Reshaping a minibinder against a PTS EIIA domain

The target is a PTS EIIA type-2 domain-containing protein from Bacillota, of a family known for relaying phosphate during bacterial sugar uptake.

Target sequence: MIDERLIILDSSLSSKSEVLHYLAEQTKGVGYLGNVERYLMTVNEREKEFSTAIGHSVSIPHGKSQEVLQPFICFIRTLQKIPWDQIENEVDLIFLLGIPEKQKGTLHLKILAEISKKLLDESFREQLAVGNKETILKQLYQIENNVINH

The binder is a helical miniprotein of 64 residues.

Starting sequence: SAEELREIARKVAEQYERESGDDPEEAAALEEDFDSIVDAAIRNGNDDPEFVARVLKILLRAAR

Structure prediction before any mutation:
Amino acid sequence: MIDERLIILDSSLSSKSEVLHYLAEQTKGVGYLGNVERYLMTVNEREKEFSTAIGHSVSIPHGKSQEVLQPFICFIRTLQKIPWDQIENEVDLIFLLGIPEKQKGTLHLKILAEISKKLLDESFREQLAVGNKETILKQLYQIENNVINH
Amino acid sequence: SAEELREIARKVAEQYERESGDDPEEAAALEEDFDSIVDAAIRNGNDDPEFVARVLKILLRAAR
């Protein structure tokens, strides 16, 4: 579910659409995602229900889709704040999560819960904001381990 | 306040159980995840109840 190619630091991308498309194309490139456009349709429909901007400049867009070939976590840090929703929440720390449509049980809940618990920690948010790829990758592997071992 | 956060989580979990009805295993897992998130917020001294509420709401929607 974790791959260093899915961690993008200090990106000059400046819109929600650019960020989501870029992350989905990277995920396809590593073999975790099929059709980018179908997957992003699901993600965008979910975002329209209510925004995944959760505060502290963080968003967690996600989608359960037949196009997701295995669970994945992407992360991007942008140089500029990105308008994320209609109430003008802005973000620069963005996760993109994918869950296979046929995934049984509560794996998607566990992934969201484990990421959310880390995000409550100010130290973790600071590592996302200024840390290097090695540091962030280590944190994401810890999240994966917690998901798998519970 | 820790008491406020636990009350919010309890209310959201009760609402989920009333609405979902179809999968008691998923409801139990969601309640456990809610408790874990509230415990983490308290442990980190997090005083942003809106953040916690948004996270819990996201989990509730994902459980549907």
């Amino acid at each position: 579910m974790i791959d260093e190619r899915l961690i993008i630091l200090d990106s000059s991308l400046s819109s929600k659409s650019e960020v989501l498309h870029y992350l989905a194309e990277q995920t396809k490139g590593v073999g975790y995602l099929g059709n980018v456009e179908r997957y992003l349709m699901t993600v965008n429909e979910r975002e329209k229900e209510f925004s995944t901007a959760i505060g502290h400049s963080v968003s967690i867009p996600h989608g359960k889709s037949q196009e997701v070939l295995q669970p994945f976590i992407c992360f991007i840090r942008t140089l500029q704040k990105i308008p994320w929703d209609q109430i003008e929440n802005e973000v620069d720390l963005i996760f993109l999560l994918g869950i296979p449509e046929k995934q049984k049980g509560t794996l998607h809940l566990k992934i969201l819960a484990e990421i959310s618990k880390k995000l409550l920690d100010e130290s973790f948010r600071e590592q996302l904001a200024v840390g290097n790829k090695e540091t962030i990758l280590k944190q994401l592997y810890q999240i994966e381990n917690n998901v798998i071992n519970h | 306040s820790a008491e406020e956060l636990r009350e919010i989580a309890r209310k959201v979990a009760e609402q989920y159980e009333r609405e979902s009805g179809d999968d008691p295993e998923e409801a139990a897992a969601l309640e456990e995840d809610f408790d874990s998130i509230v415990d983490a917020a308290i442990r980190n001294g997090n005083d942003d109840p809106e953040f916690v509420a948004r996270v819990l709401k996201i989990l509730l929607r994902a459980a549907r």

The site has two neighbouring parts. A target helix presents T106, H108, L109, L112, A113, S116, K117 and L120, and beside it the target stretch from R46 to H62 offers F50, I54 and I60 among polar groups. The binder approaches with its second and third helices.

Nothing here is measured in a laboratory: every structure and outcome is a computed prediction. Each trial alters the best design so far, called the current lead, and is compared with it.

Trial 1. Problem: What happens to binding when the binder carries I37A/R54Y/A63V? Solution: Predicted binding deteriorates sharply, and the starting design remains the current lead. In that design, binder I37 rests on target A113, binder A63 on target L109, and binder R54 hydrogen-bonds to the backbone of target A53. The variant cannot be placed reliably on the target, so its contacts are unknown and no single replacement can be blamed.

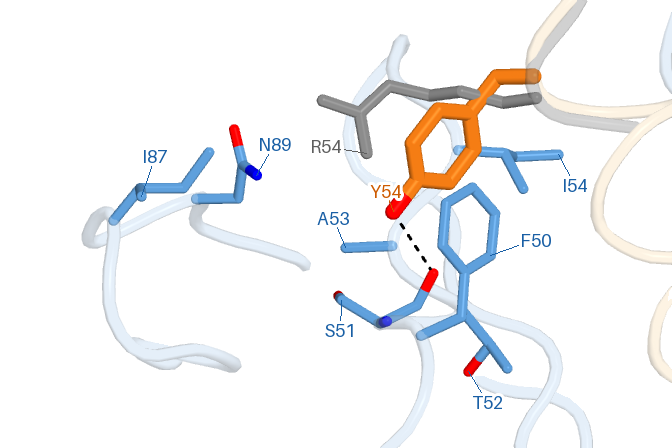
R54Y near target F50, A53 and I54, with the old side chain gray, the new one orange and target residues blue, as in all close-ups. The close-ups each come from a single predicted structure, whose polar contacts are dashed; the text counts only contacts that most of the models share.

Trial 2. Problem: Is binding impaired by D33A? Solution: Not at all; it is predicted to be enhanced, and D33A is carried forward. The aspartate on the binder's second helix lies against target A113, whereas alanine only grazes it, and the hydrogen bond from binder S36 to target K117 disappears. Since contact decreases, the benefit may come from removing a charge that is costly to bury beside a nonpolar surface.

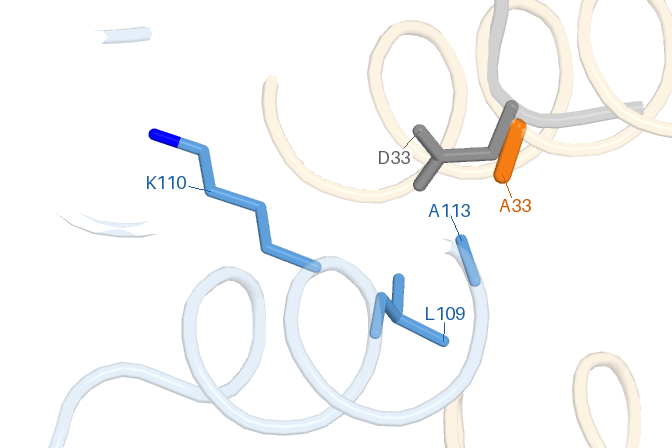
D33A beside target L109, K110 and A113.

Trial 3. Problem: What is the net effect of altering the current lead with L59F? Solution: No net effect is predicted, so leucine stays. On the binder's third helix, L59 sits against target L109 and L112, and phenylalanine keeps these while reaching A113. Neighbours trade contacts, with binder I58 leaving target F50 and meeting target I54. The patch apparently accepts a larger hydrophobic group without rewarding it.

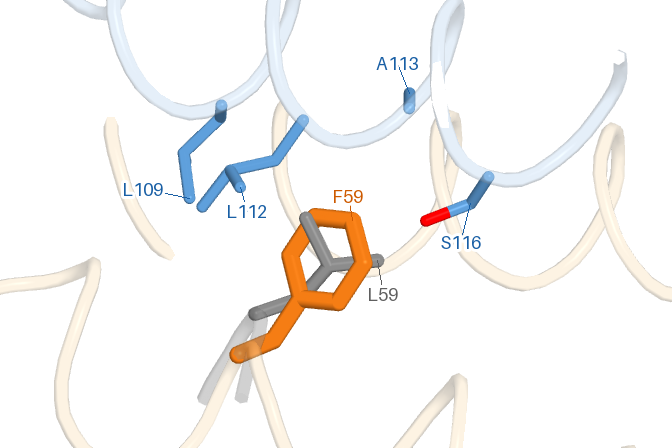
L59F among target L109, L112, A113 and S116.

Trial 4. Problem: Does E4Q/N44L/F51Y strengthen binding? Solution: Yes, it strengthens predicted binding, and all three replacements enter the current lead. Binder N44 only brushes the target, while leucine settles onto target L120, a natural hydrophobic partner. Binder Y51 keeps the phenylalanine's contacts with target I54, H56 and L120, gives up L119, and hydrogen-bonds to the backbone of S116. Binder position 4 makes no lasting contact. The credit cannot be divided among them.

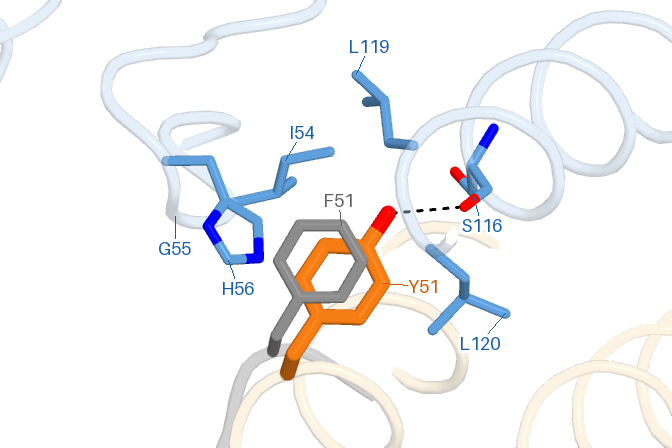
F51Y with target I54, H56, S116, L119 and L120.

Trial 5. Problem: Compared with the current lead, does A33S/N46M/A63L improve binding? Solution: No, predicted binding is on a par, and none is kept. Binder S33, small and uncharged like alanine, hardly meets the target. Binder M46 lies on target L120 as the asparagine does. Binder L63 extends from target L109 to G105, but the backbone hydrogen bond between binder A62 and target H108 is lost, so gains and losses may cancel.

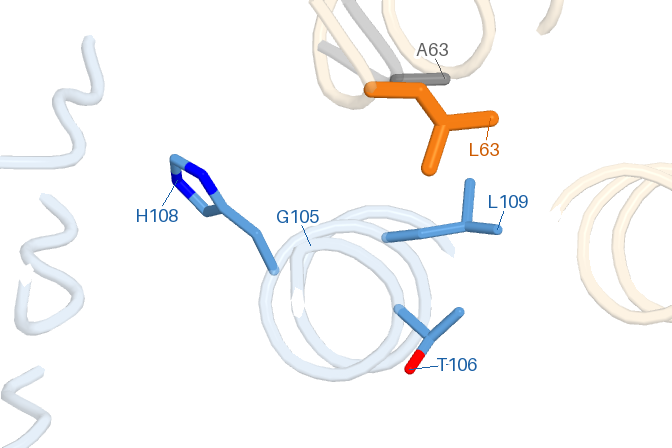
A63L near target G105, T106, H108 and L109.

Trial 6. Problem: What happens to binding with V12Y/Y51L/K57R? Solution: Binding probably improves, and this variant becomes the current lead. Binder L51 retains contact with target I54, H56 and L120 without the tyrosine's hydrogen bond, which therefore seems dispensable. Binder R57 leans on target F50 as the lysine does, and binder position 12 stays off the interface. Binder N46 and D48 gain hydrogen bonds to the target's L120 backbone and H56, respectively, perhaps because the smaller leucine lets their loop settle.

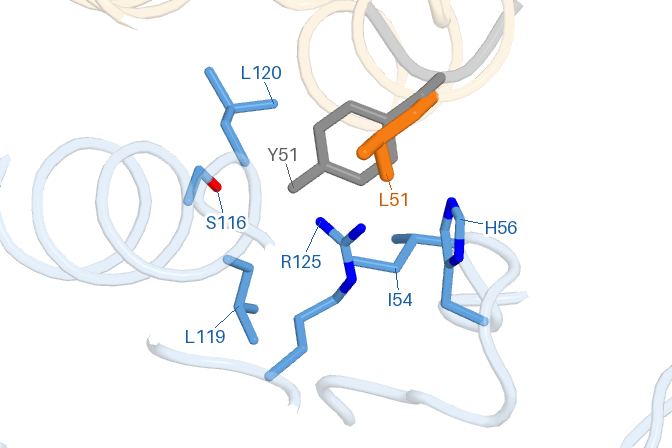
Y51L with target I54, H56, S116 and L120.

Trial 7. Problem: Is binding impaired by A40I/A41L/I58L? Solution: Yes, predicted binding is severely impaired, and the current lead stands. Before the change, binder A40 meets target K117, binder A41 skims target L120, and binder I58 fits against target F50, T52 and I60. Afterwards no dependable arrangement of the complex emerges. Enlarging two adjacent alanines could crowd the interface, although the altered shape at position 58 may also matter.

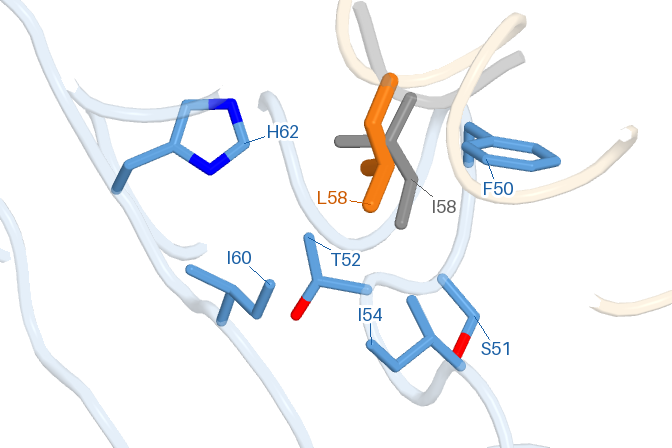
I58L among target F50, T52, I54 and I60.

Trial 8. Problem: What is the net effect of A41E/L44F/R54E? Solution: A large net loss in binding is predicted, and the variant is dropped. Binder F44 preserves the leucine's contacts with target L120 and D121. Binder E54 still touches target I54 but lacks the arginine's hydrogen bond to the A53 backbone, and binder S36 loses its bond to target K117. Binder E41 puts a charge at the edge of nonpolar target L120, a plausible penalty that this trial does not isolate.

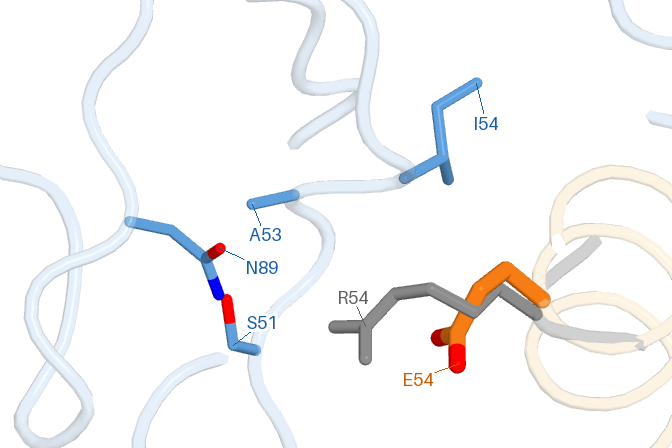
R54E near target S51, A53, I54 and N89.

Trial 9. Problem: Does R54F/L59V/A62V strengthen binding? Solution: No, modelled binding gets much weaker, so nothing is carried forward. Binder F54 trades a hydrogen bond for packing against target F50 and A53. Binder V62 contacts target H62, H108 and L112, but without alanine's backbone bond to H108. Binder V59 keeps target L112 and loses A113; shorter than leucine and less suited to a helix, it may underfill this patch.

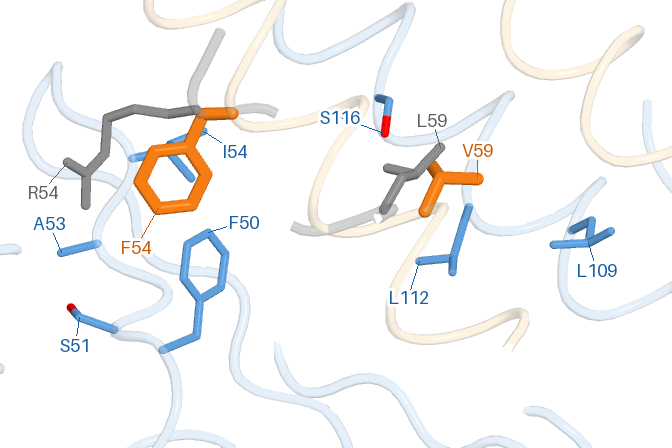
R54F and L59V with target F50, A53, I54, L109 and L112.

Trial 10. Problem: Is binding better with N46I/D48N/A62V than with the current lead? Solution: No, it is expected to be on a par, and the current lead is retained. The binder loop gives up its hydrogen bonds to target L120 and H56, with binder I46 resting on L120 instead. Binder V62 nestles among target H62, I99, L109 and L112. Either those bonds contribute little or the new packing compensates, and A62V alone looks an unlikely cause of the loss in trial 9.

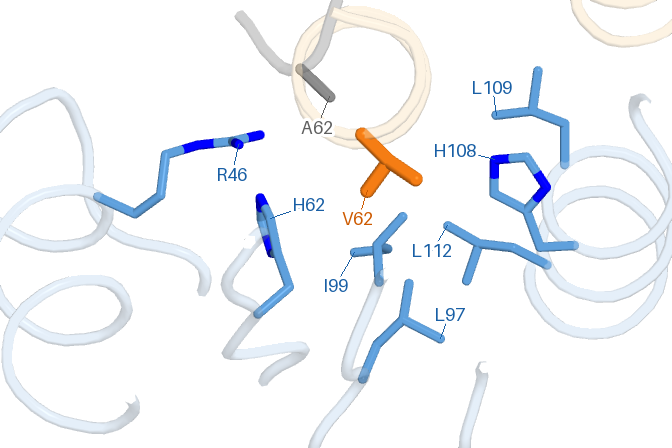
A62V among target H62, I99, H108, L109 and L112.

Trial 11. Problem: What happens to binding when the binder carries E25D/E26R/R54F? Solution: Binding probably stays level, and these replacements are set aside. Binder positions 25 and 26 stay in only glancing contact around target T106, despite the charge reversal. Binder F54 again exchanges its hydrogen bond for packing, while binder R61 gains a salt bridge to target E49. With R54F and A62V each tolerated in other company, suspicion for trial 9 falls on L59V or on the combination.

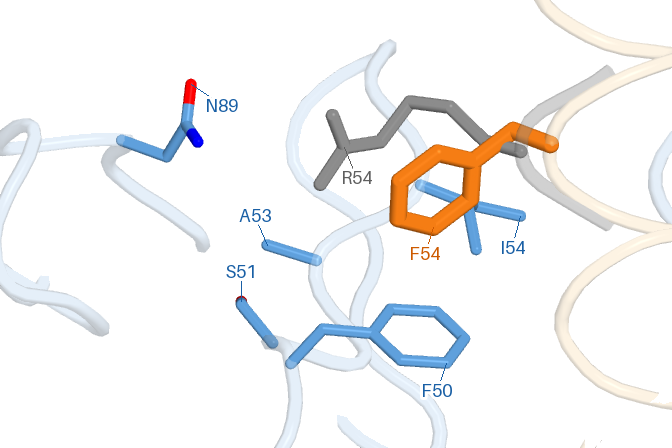
R54F beside target F50, S51, A53 and I54.

Trial 12. Problem: Is binding impaired by A29P/A41L/V52I? Solution: Yes, heavily impaired in the prediction, so the current lead stays. Binder P29 still meets target T106, but proline lacks the backbone NH that a helix needs. Binder L41 presses on target L120, binder I52 loses the valine's faint contact there, and binder I37 leaves target A113. Helix distortion or crowding could be responsible; every variant that enlarges A41 has fared very poorly, though always alongside other replacements.

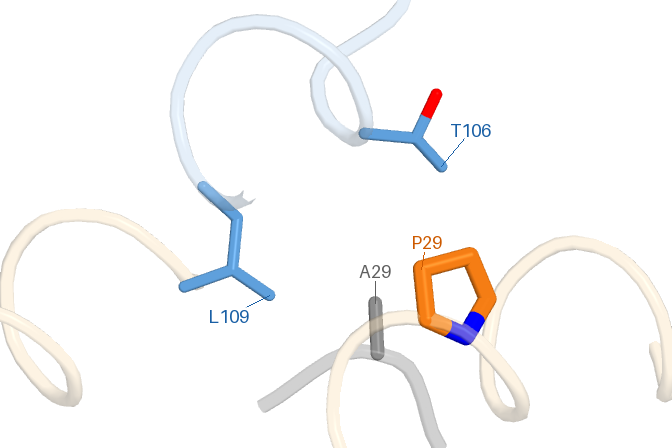
A29P next to target T106 and L109.

Trial 13. Problem: What is the net effect of A29G/V52M/A62G? Solution: A net loss in computed binding, and the variant is discarded. Binder M52 gains packing on target L120, and binder G62 keeps the backbone bond to target H108. However, binder G29 loosens its hold on target T106, and binder A63 leaves target L109. Glycine offers no side chain and makes helices more flexible, which may outweigh the methionine's added contact.

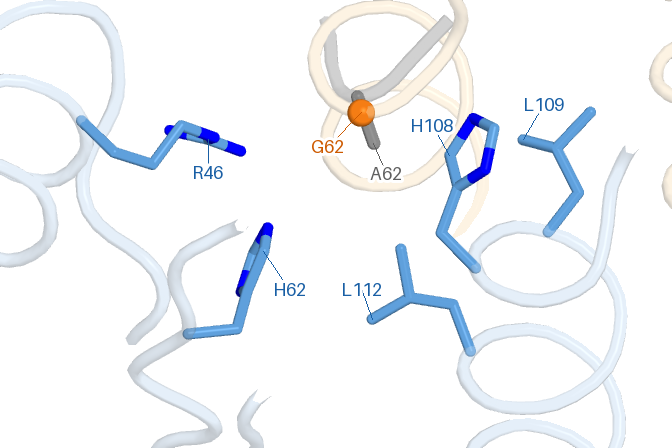
A62G near target H62, H108, L109 and L112.

Trial 14. Problem: Does E26V/V55L/R61I strengthen binding? Solution: Yes, stronger binding is predicted, and all three join the current lead. Binder L55 keeps target I54 and S116 and now reaches L120, spanning both parts of the site. Binder I61 packs against target R46, E49 and F50, removing a positive charge near R46, while binder R64 forms a salt bridge with target E49. Binder V26 only skims target L109. Fuller hydrophobic packing is a reasonable explanation, though no replacement is tested alone.

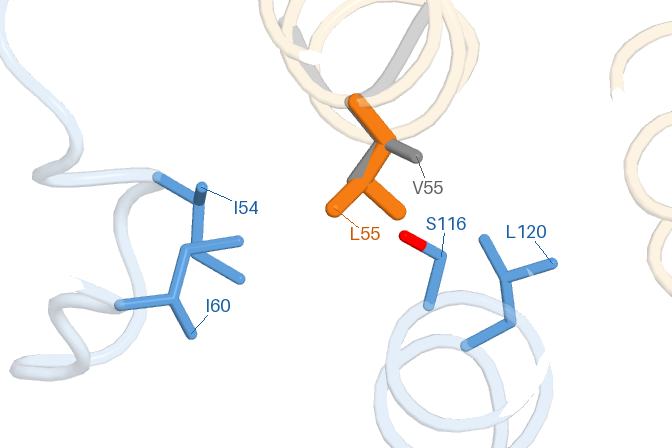
V55L among target I54, I60, S116 and L120.

Trial 15. Problem: Does the I37M/I61K/A63M version bind better than the current lead? Solution: No, predicted binding declines, and it is not adopted. Binder M37 shifts from target A113 toward K117, keeping S116. Binder K61 retains target F50 and makes a backbone hydrogen bond to R46, but loses packing on R46 and E49. Binder M63 adds target G105. The loss of isoleucine's fit on A113, or the return of a positive charge near R46, may explain the decline.

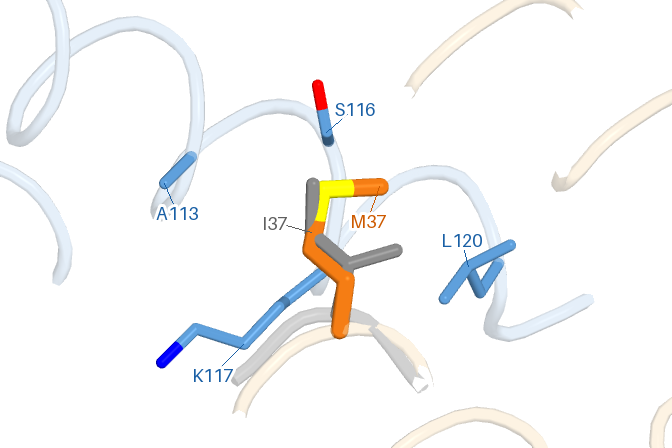
I37M with target A113, S116, K117 and L120.

Trial 16. Problem: What happens to binding with I58R/L59A/I61L? Solution: Binding probably deteriorates, leaving the current lead in place. Binder R58 gains hydrogen bonds to target H62 and the F50 backbone, yet brings a charge against nonpolar target I60. Binder L61 packs only on target F50. Binder A59 gives up firm contact with target L112 and A113, echoing trial 9 and suggesting that new hydrogen bonds do not make up for an underfilled hydrophobic patch.

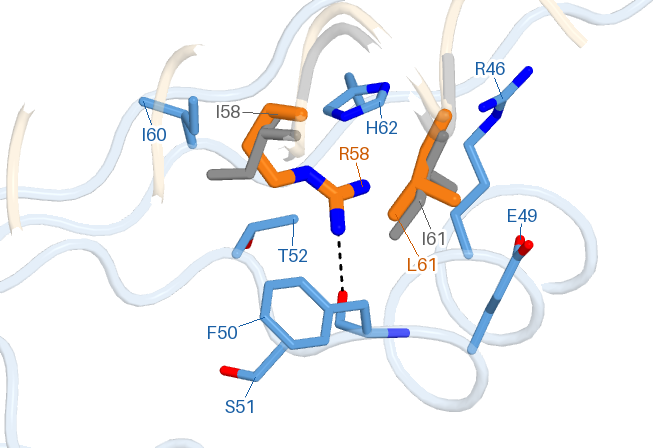
I58R and I61L with target R46, E49, F50, I60 and H62.

Trial 17. Problem: Is binding impaired by R57K/I58T/I61E? Solution: No, it is predicted to be preserved, but without a gain the variant is not kept. Binder K57 still rests on target F50, while binder T58 retains only target I60. Binder E61 sits near like-charged target E49, and binder R64 loses its salt bridge. Binder E25 gains one with target K104, but the contacts do not fully explain this tolerance.

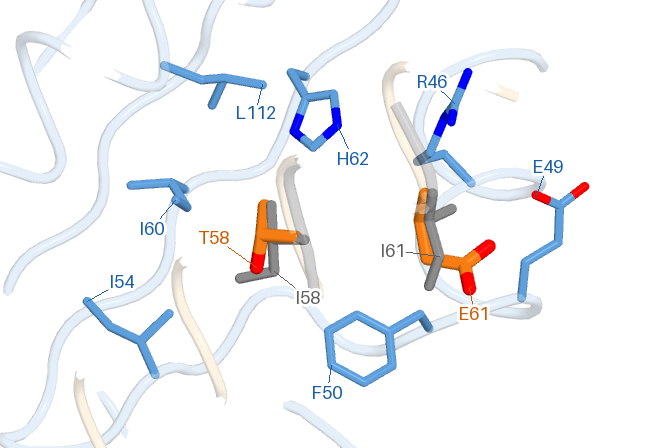
I58T and I61E near target R46, E49, F50 and I60.

Trial 18. Problem: What is the net effect of L51I/L55M/A62Q? Solution: No net effect is expected, and the current lead is unchanged. Binder I51 moves from target I54 and L120 to H56, and binder M55 keeps target S116 and L120 but loses I54. Binder Q62 hydrogen-bonds to target H62 and packs on H108, L109 and L112. This may offset those losses and the vanished hydrogen bonds from binder S36 and D48.

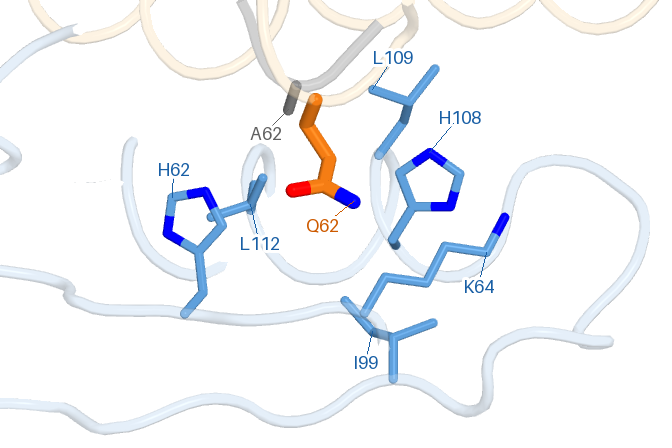
A62Q among target H62, H108, L109 and L112.

The best design overall comes from trial 14. It differs from the start by E4Q/V12Y/E26V/D33A/N44L/F51L/V55L/K57R/R61I and is predicted to bind far better, with a confidently modelled interface.

Final sequence: SAEQLREIARKYAEQYERESGDDPEVAAALEEAFDSIVDAAIRLGNDDPELVARLLRILLIAAR

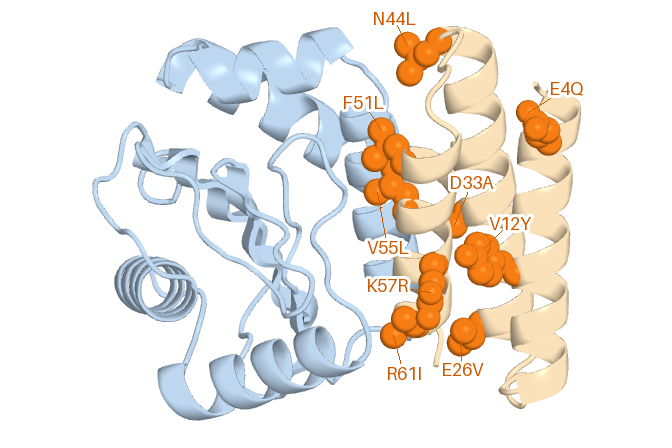
The final complex, with the target pale blue, the binder pale orange and side chains that differ from the start as orange spheres.

What does this target want from a binder? The predictions favor a continuous hydrophobic face: isoleucine at binder 37 on target A113 and S116, leucines at binder 44, 51 and 55 around target L120, and leucine or phenylalanine at binder 59 over target L112. Isoleucines at binder 58 and 61 cover target F50, though polar residues there can be tolerated. A small, uncharged residue suits binder 33, the only position where a lone replacement gives a predicted gain.

At the rim, binder S36, N46, D48, R54 and R64 supply hydrogen bonds and a salt bridge, each of which can be lost in some variant without a predicted penalty. Binder 62 accepts valine or glutamine as well as alanine. On the evidence of combined replacements, the predictions favor keeping alanine at binder 29, 40 and 41, and they discourage shrinking binder 59, replacing binder I37, or putting proline or glycine into the contacting helices.